# An antibody interface with a DUF1488 domain-containing protein

The target was a DUF1488 domain-containing protein from Ancylobacter, and the sequence used may represent only one domain of it. The binder was an antibody Fv, made of a heavy-chain variable domain (VH) and a light-chain variable domain (VL).

Target sequence: MVLHHSAMPADDLPDSREIRFRLRGDKDLITCLVGWDVLDRLGDSEAASRADRLARFEEHRTGIEAAAMRKIDTSGAPDGVLRLKAADILQQ

Starting design: VH: EVQLQESGAELVRPGTSVKMSCKAAGYTFTAYGIGWVKQRPGHGLEWIGDILPANGVTNYNEKFKGKATLTADTSSSTAYMQLSSLTSEDSALYYCARIDPELGYSFGYWGQGTLVTVSA VL: DIVMTQSPASLSASVGETVTITCRASENIVNKLTWYQQKQGKSPQLLVYNAKNLGEGVPSRFSGSGSGTQFSLKINSLQPEDFGSYYCQHNLLYPFTFGTGTKLEIK

A model of the two together, with the target as the first chain:
């Protein structure tokens, strides 16, 4: 499956404490979710605001998207949703 | 060629509603988001909100919640904005624009604008 | 909301001069800043996206710089077609607010 950037920017979801971004396949949109806790670990601190959290996401976006693409390749995205865990992004 | 054709100017009375259209051509309508922007003389540009026609999901500037309603019709490749409970503050030029992921989610293509005049 | 402040509000310059317009964000927006040009009576047009990347067909005399909270648009060797209004906009956190605008007038 060839994946592209989503049609819309990433968004911070306070109710679920996640950041949502989407990847676009040939015929599908895949909703990707990364928890606030993962972003806090990437920055080694709790984000001070929603803007700081999205800024941190944007600073790490290439790595987060690459991790999402790898996970889709190995495990698929049932129901068009992928949840990223710290292990998916922070591997060495 | 990407084109966004907006509907014609509207002269309307306070307290009424108006619905304007933004017809897309030259690209796959469902592959891109559409944003809406207000321009009043002396007030610059204001971001109203956006919509992804593929799934109908909207995002609104809180200032325009309850004022603006964004919809899209994928069968006609047309996005719509309805403004309700019109006042003189709503007299403005209203643009639609395509959100371009390859341009950092900037507005890469703009409609020509719909002039709304609210007059007693 | 992230507030975008442009400076100056208006600017007069002669053809051939170099001008710089600034934009400040109230919070860190990384590089999520766009510059638009609006000529009188026309729709806005994209000039620069992601702070530094020129849009399609934009002359190389335009350049964007900055990151975080401080951004600039530079116009080298000003041409008659460059006068009009310039707006910055961020697209980091909804709502995606515009700057206050800069009107560039030719002397």
């Amino acid at each position: 499956m060839v994946l592209h950037h989503s049609a819309m920017p990433a968004d911070d979801l306070p109710d679920s404490r996640e950041i949502r971004f989407r990847l676009r396949g040939d015929k599908d949109l895949i909703t990707c979710l990364v928890g606030w806790d993962v972003l806090d670990r990437l920055g080694d601190s709790e984000a001070a605001s929603r803007a700081d959290r999205l800024a941190r996401f944007e600073e790490h976006r290439t790595g987060i998207e690459a991790a999402a693409m790898r996970k889709i390749d190995t495990s698929g995205a049932p129901d068009g949703v992928l949840r990223l865990k710290a292990a998916d992004i922070l591997q060495q | 060629e990407v084109q966004l054709q907006e509907s014609g100017a509207e002269l309307v009375r306070p307290g009424t509603s108006v619905k304007m259209s933004c017809k897309a051509a030259g690209y796959t309508f469902t592959a891109y988001g559409i944003g809406w922007v207000k321009q009043r003389p002396g007030h610059g540009l204001e971001w109203i909100g956006d919509i992804l026609p593929a799934n109908g999901v909207t995002n609104y500037n809180e200032k325009f919640k309850g004022k603006a309603t964004l919809t899209a019709d994928t069968s006609s490749s047309t996005a719509y904005m309805q403004l309700s409970s019109l006042t003189s503050e709503d007299s403005a030029l209203y643009y639609c624009a395509r959100i371009d992921p390859e341009l950092g989610y900037s507005f890469g293509y703009w409609g020509q604008g719909t002039l709304v005049t609210v007059s007693a | 909301d992230i507030v975008m402040t442009q400076s100056p509000a208006s600017l007069s310059a002669s053809v051939g001069e170099t001008v710089t317009i600034t934009c400040r964000a109230s919070e860190n927006i990384v590089n999520k800043l766009t510059w638009y040009q609006q000529k009188q009576g026309k729709s806005p047009q994209l000039l620069v996206y992601n702070a530094k990347n020129l849009g399609e067909g934009v002359p190389s005399r335009f350049s964007g710089s900055g990151s975080g909270t401080q951004f600039s648009l530079k116009i080298n060797s000003l041409q008659p077609e460059d006068f009009g209004s310039y707006y910055c906009q961020h697209n980091l956190l909804y709502p995606f607010t515009f700057g206050t605008g800069t009107k560039l007038e030719i002397k």

The site comprised an N-terminal segment from His5 to Asp12, a strand surface bearing Arg20, Arg22, Arg24 and Leu29, and a largely helical face from Ser49 to Arg61. Numbering is sequential along each chain and follows no antibody scheme. Binder residues are marked VH or VL, and unmarked residues belong to the target. All structures and binding effects described here were computed, and none was measured.

## The strand edge and the helical face

Round 1 applied VH A31D + VL V30P + VL N91Q to the starting design. VH Ala31 had only grazed Ala7 and Arg24, VL Val30 had rested against Ala55 and Glu59, and VL Asn91 had made no lasting target contact. Predicted affinity increased, and this variant became the best design so far.

VH Asp31 formed a salt bridge with Arg24, VL Pro30 kept only the Ala55 contact, and VL Gln91 remained out of steady contact. Elsewhere, VL Lys32 gained a salt bridge with Glu58, and VL Glu27 no longer lay close to the like-charged Asp52. Better charge pairing may have helped, but the gain could not be assigned to one change.

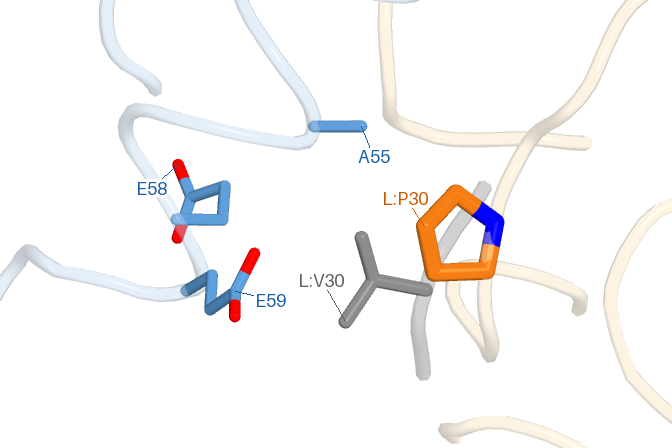
VL V30P is shown with target Ala55, Glu58 and Glu59, with the old side chain gray, the new one orange and target residues blue. Only one of the repeated predictions is pictured each time, with dashes for its possible hydrogen bonds; only those that persist from model to model count as bonds in the text.

Round 2 tested VH I99K + VL K32R + VL L93Q. VH Ile99 had lain against Met8, VL Lys32 had paired with Glu58, and VL Leu93 had contacted Arg50, Ala51 and Leu54. Predicted affinity fell sharply. The variant could not be placed reliably on the target, so its contacts were unknown. Replacing two hydrophobic side chains with polar ones was a plausible cause, although the arginine may also have contributed.

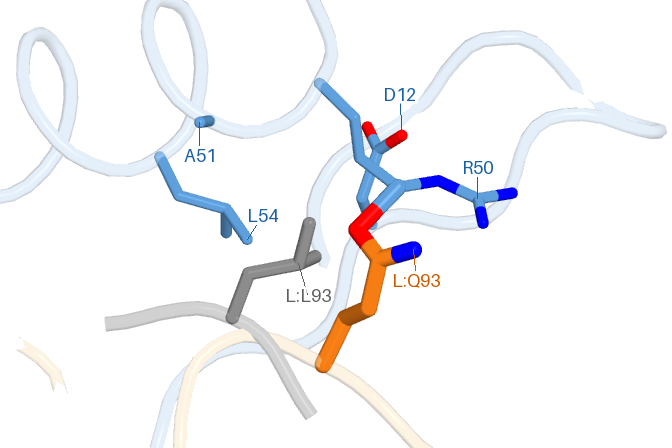
VL L93Q is shown beside target Asp12, Arg50, Ala51 and Leu54.

In round 3, VH D31Y + VL K32S + VL L92H replaced the partners of Arg24 and Glu58, along with a leucine that met the helix at Ala51, Leu54 and Ala55. The result was a large decrease in predicted affinity, again without a dependable model of the complex. Neither tyrosine nor serine could preserve the salt bridges, and histidine is more polar than leucine, but these possible costs could not be separated.

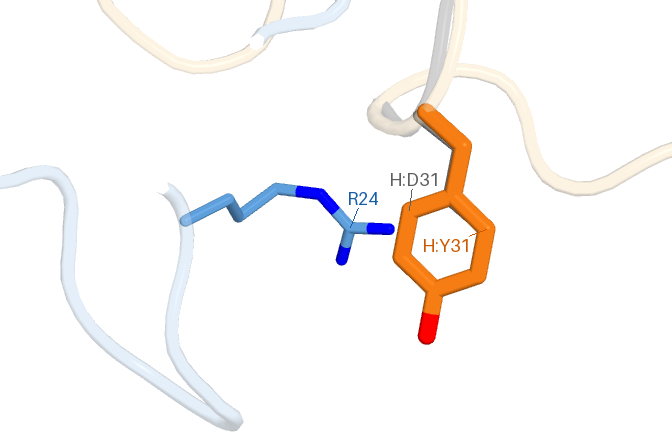
VH D31Y is shown near target Arg24, with the variant laid onto the earlier design's pose.

Round 4 made the single change VL L93E, at the leucine contacting Arg50, Ala51 and Leu54. Predicted affinity dropped steeply, and the binding arrangement became uncertain. Although glutamate might in principle pair with Arg50, this patch probably needed a nonpolar partner. Burying a carboxylate against alanine and leucine strips it of water with little compensation. The glutamine tried in round 2 fitted the same interpretation.

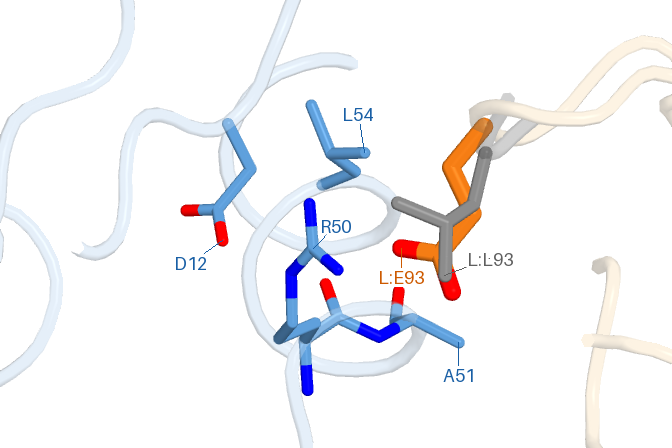
VL L93E is shown with target Asp12, Arg50, Ala51 and Leu54, with the variant laid onto the earlier design's pose.

## VL CDR3 and the N-terminal segment

Round 5 introduced VL F96E, replacing an aromatic ring that sat against Pro9. This greatly reduced predicted affinity. The glutamate hardly reached Pro9, and a new contact between VL Tyr94 and that proline did not make up the difference. Aromatic faces stack well on proline rings, so exchanging one for a charged group probably removed a favorable nonpolar contact.

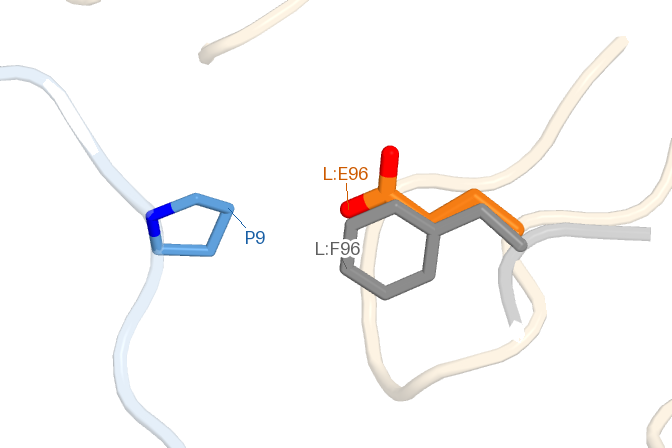
VL F96E is shown next to target Pro9.

The neighboring aromatic residue, which lay against Asp11, was changed by VL Y94S in round 6. Predicted affinity decreased, though less severely. Serine made no persistent target contact and was probably too short to cover the surface that tyrosine had reached. The design from round 1 remained the best design so far.

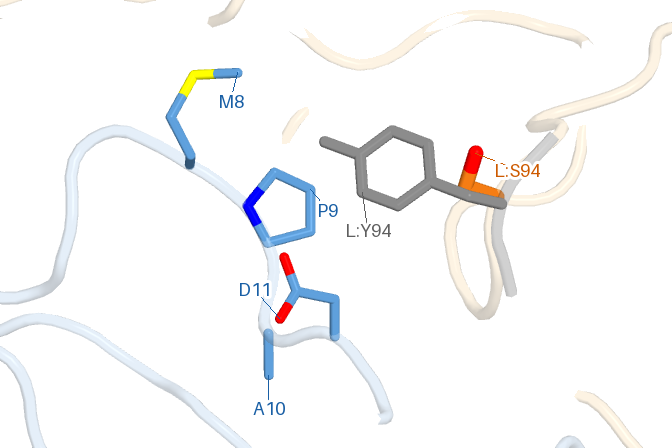
VL Y94S is shown alongside target Met8, Pro9, Ala10 and Asp11.

## The strand arginines and the central contacts

Round 7 tested VH N55D, at a CDR2 asparagine in contact with Leu29. Predicted affinity rose substantially, and the change was carried forward into the new best design so far. VH Asp55 retained the Leu29 contact and formed a salt bridge with Arg22, which VH Leu52 now also touched. Because aspartate and asparagine are nearly the same shape, the likely advantage was a negative charge placed beside the arginine without disturbing the fit.

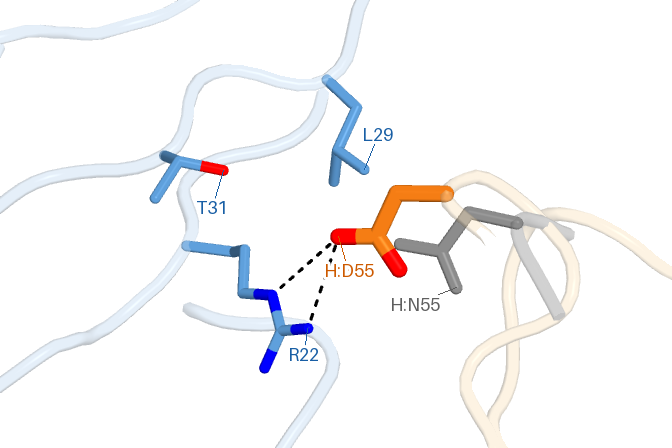
VH N55D is shown with target Arg22, Leu29 and Thr31.

In round 8, VH D55Q replaced this aspartate, the partner of Arg22 and Leu29, with a longer, neutral amide. A decrease in predicted affinity followed. Glutamine hydrogen-bonded to Arg22 but lost both the salt bridge and the Leu29 contact, while VH Tyr105 gained a hydrogen bond to Arg61. Aspartate had thus outperformed both amides, suggesting that charge mattered here beyond hydrogen bonding alone.

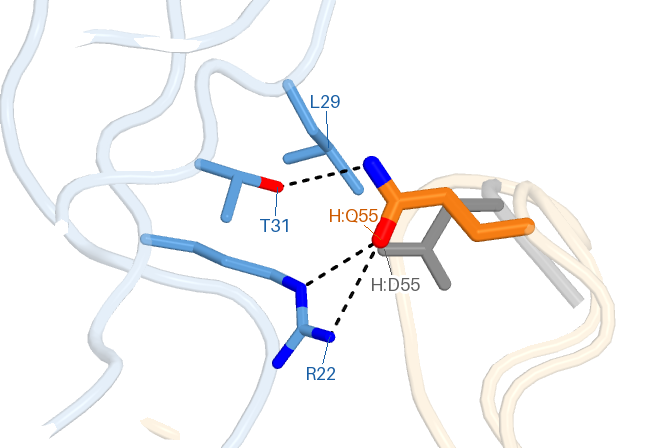
VH D55Q is shown with target Arg22, Leu29 and Thr31.

Round 9 combined VH I99F + VL L92Y + VL L93R. The original residues had contacted Met8, the Ala51 and Leu54 pair, and the patch from Arg50 to Leu54, respectively. Predicted affinity was far lower, and no trustworthy complex emerged. The aromatic rings may have been too bulky, and arginine would have brought a like charge toward Arg50, but none of these effects was isolated.

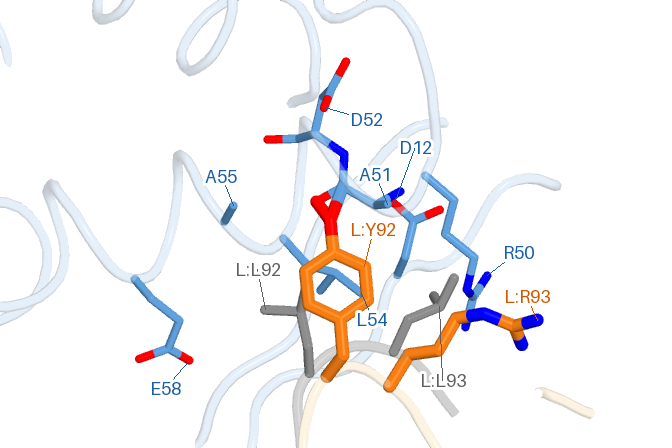
VL L92Y and VL L93R are shown with target Asp12, Arg50, Ala51, Asp52, Leu54, Ala55 and Glu58.

Round 10 made VH D31S, removing the carboxylate that paired with Arg24. Predicted affinity was essentially unchanged, and VH Asp31 was retained. Serine only brushed Ala7 and Arg24, so the salt bridge appeared to contribute little in this design. It may have been exposed enough for water to compete with it. The result also argued against crediting the gain in round 1 to this bridge alone.

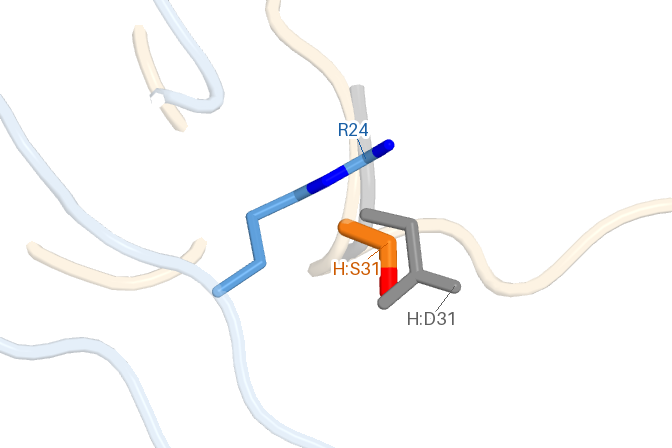
VH D31S is shown near target Arg24.

## The VH loops and the rim of the site

VH N59F, in round 11, altered a residue that had made only glancing contact with Asp11 and Arg20. Predicted affinity decreased markedly. Phenylalanine settled against Met8 and Asp11 and VH Tyr105 hydrogen-bonded to Arg61, but VH Leu52 lost its contact with Arg22. The ring may have crowded its neighbors or shielded Asp11 from water, although the contacts did not clearly explain so large a loss.

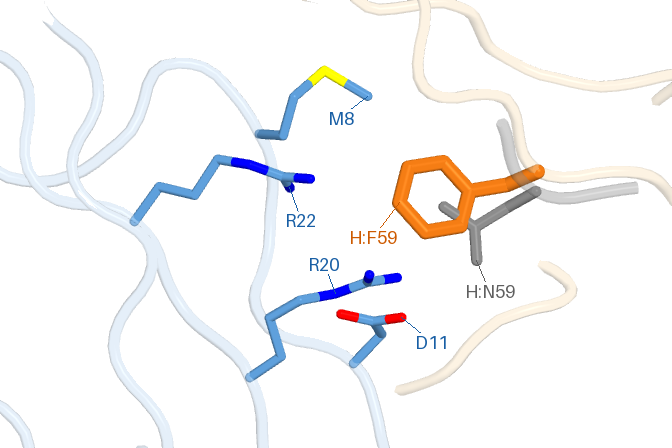
VH N59F is shown among target Met8, Asp11, Arg20 and Arg22.

Round 12 tested VH D31Y + VH A54G + VL L92Y. VH Asp31 had paired with Arg24, VH Ala54 had skimmed Leu29, and VL Leu92 had rested on Ala51 and Leu54. Predicted affinity declined steeply.

VH Tyr31 nevertheless made extensive contacts from Arg24 to Leu29, including hydrogen bonds to the target backbone, and other VH residues gained contacts with Ala7, Arg20 and Arg24. VH Gly54 still only skimmed Leu29, which VH Asp55 no longer touched. On the helix, VL Tyr92 merely grazed Ala55, while VL Glu27 and VL Pro30 lost Ala51 and Ala55, respectively. The Fv may have traded its hold on the helix for less useful contacts at the rim, but no single change could be blamed.

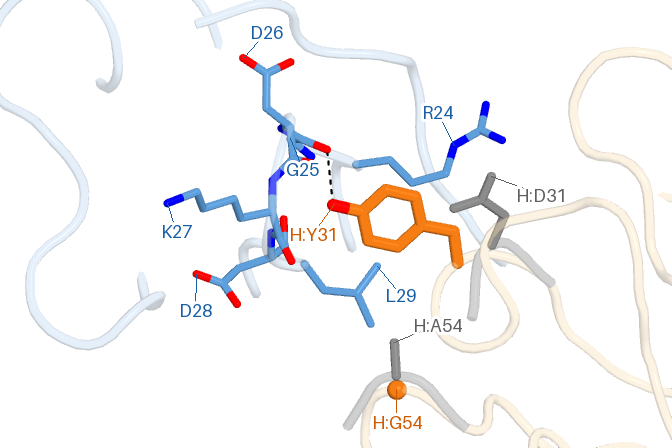
VH D31Y and VH A54G are shown with target Arg24, Gly25, Asp26, Lys27, Asp28 and Leu29.

Round 13 restored three starting residues through VH D31A + VH D55N + VL P30V, at positions contacting Arg24, Arg22 with Leu29, and Ala55, respectively. The loss of predicted affinity was large. Both arginine salt bridges disappeared, although VH Ala31 made a backbone hydrogen bond to Arg24. VH Asn55 scarcely touched Leu29, VH Leu52 left Arg22, VL Val30 regained Glu59, and VL Glu27 again approached Asp52. Given rounds 7 and 10, losing VH Asp55 probably accounted for much of the decrease.

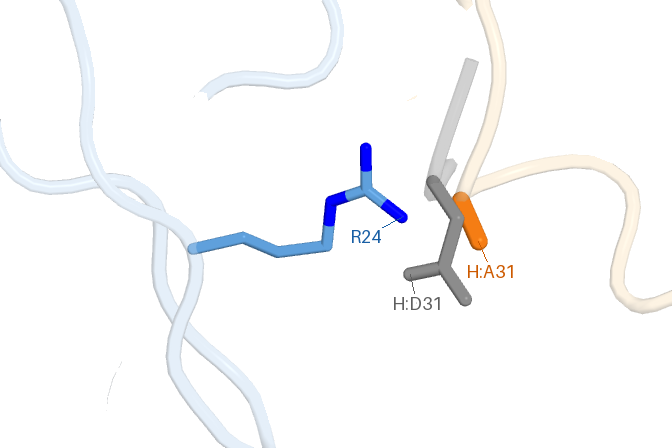
VH D31A is shown beside target Arg24.

In round 14, VH E102H replaced a CDR3 glutamate that hydrogen-bonded to His5. Predicted affinity stayed about level, and the change was not kept. The histidine made no stable target contact, while VH Tyr105 gained a hydrogen bond to Arg61. Either the His5 bond was worth little or the new bond offset its loss.

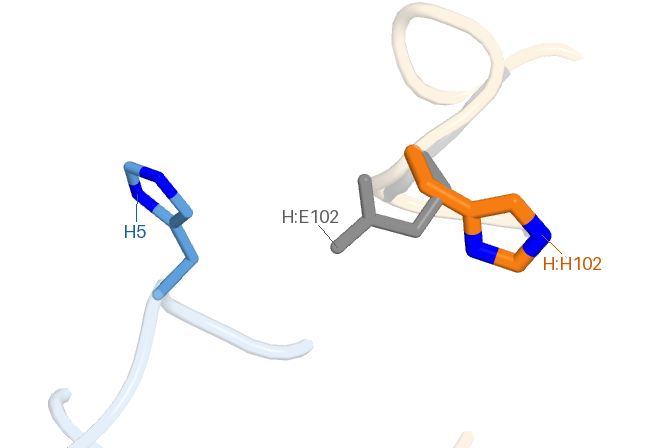
VH E102H is shown near target His5.

Round 15 tested VH G33R + VH I99D + VL N28T. VH Gly33 had lightly touched Met8, VH Ile99 had lain against it, and VL Asn28 had grazed Ala51, Asp52 and Ala55. Predicted affinity fell heavily, and the complex could not be modelled with confidence. Two charged side chains beside a hydrophobic methionine, one replacing a glycine, probably fitted poorly, although the changes were not tested separately.

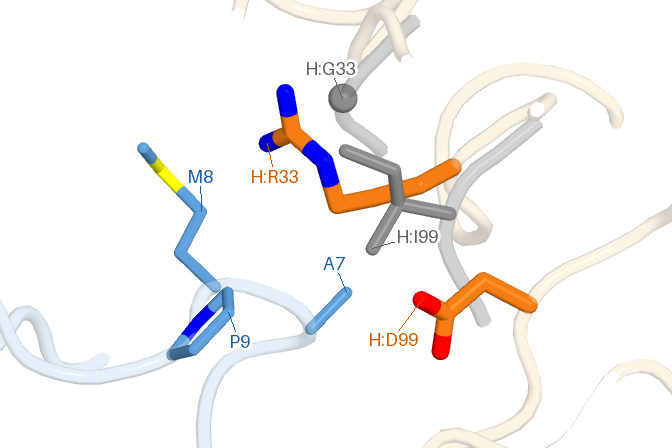
VH G33R and VH I99D are shown with target Ala7, Met8 and Pro9.

## The interface as a whole

The best design overall came from round 7 and carried VH A31D + VH N55D + VL V30P + VL N91Q. Its predicted affinity was far higher than that of the starting design, and its interface was modelled with confidence.

Final design: VH: EVQLQESGAELVRPGTSVKMSCKAAGYTFTDYGIGWVKQRPGHGLEWIGDILPADGVTNYNEKFKGKATLTADTSSSTAYMQLSSLTSEDSALYYCARIDPELGYSFGYWGQGTLVTVSA VL: DIVMTQSPASLSASVGETVTITCRASENIPNKLTWYQQKQGKSPQLLVYNAKNLGEGVPSRFSGSGSGTQFSLKINSLQPEDFGSYYCQHQLLYPFTFGTGTKLEIK

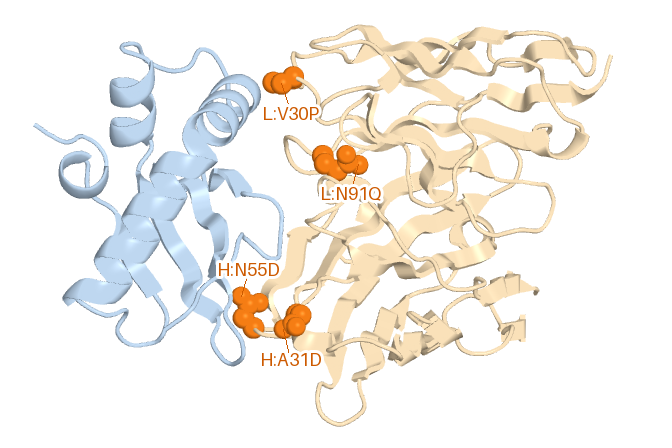
The whole final complex is shown with the target pale blue, the binder pale orange and the side chains that differ from the start as orange spheres.

The predictions favored a short acidic side chain at VH 55, pairing with Arg22 while touching Leu29. They also favored leucine at VL 93 against Ala51 and Leu54, phenylalanine at VL 96 against Pro9, and tyrosine at VL 94 against Asp11. Keeping VH Ile99 on Met8, VL Leu92 on the helix and VL Lys32 opposite Glu58 appeared prudent, although these were changed only in combinations. VH Asp50, VH Leu52 and VH Tyr105 also surrounded Met8 but were never varied. At the rim, VH 31 tolerated serine and VH 102 tolerated histidine.

The predictions disfavored acidic replacements at VL 93 and VL 96, neutral amides at VH 55, serine at VL 94 and phenylalanine at VH 59. Less directly, they cautioned against new charges beside Met8 and bulky rings at VH 31, VH 99 or VL 92. Overall, they favored close nonpolar contact with Met8, Pro9 and the helix, supported by a carboxylate at Arg22.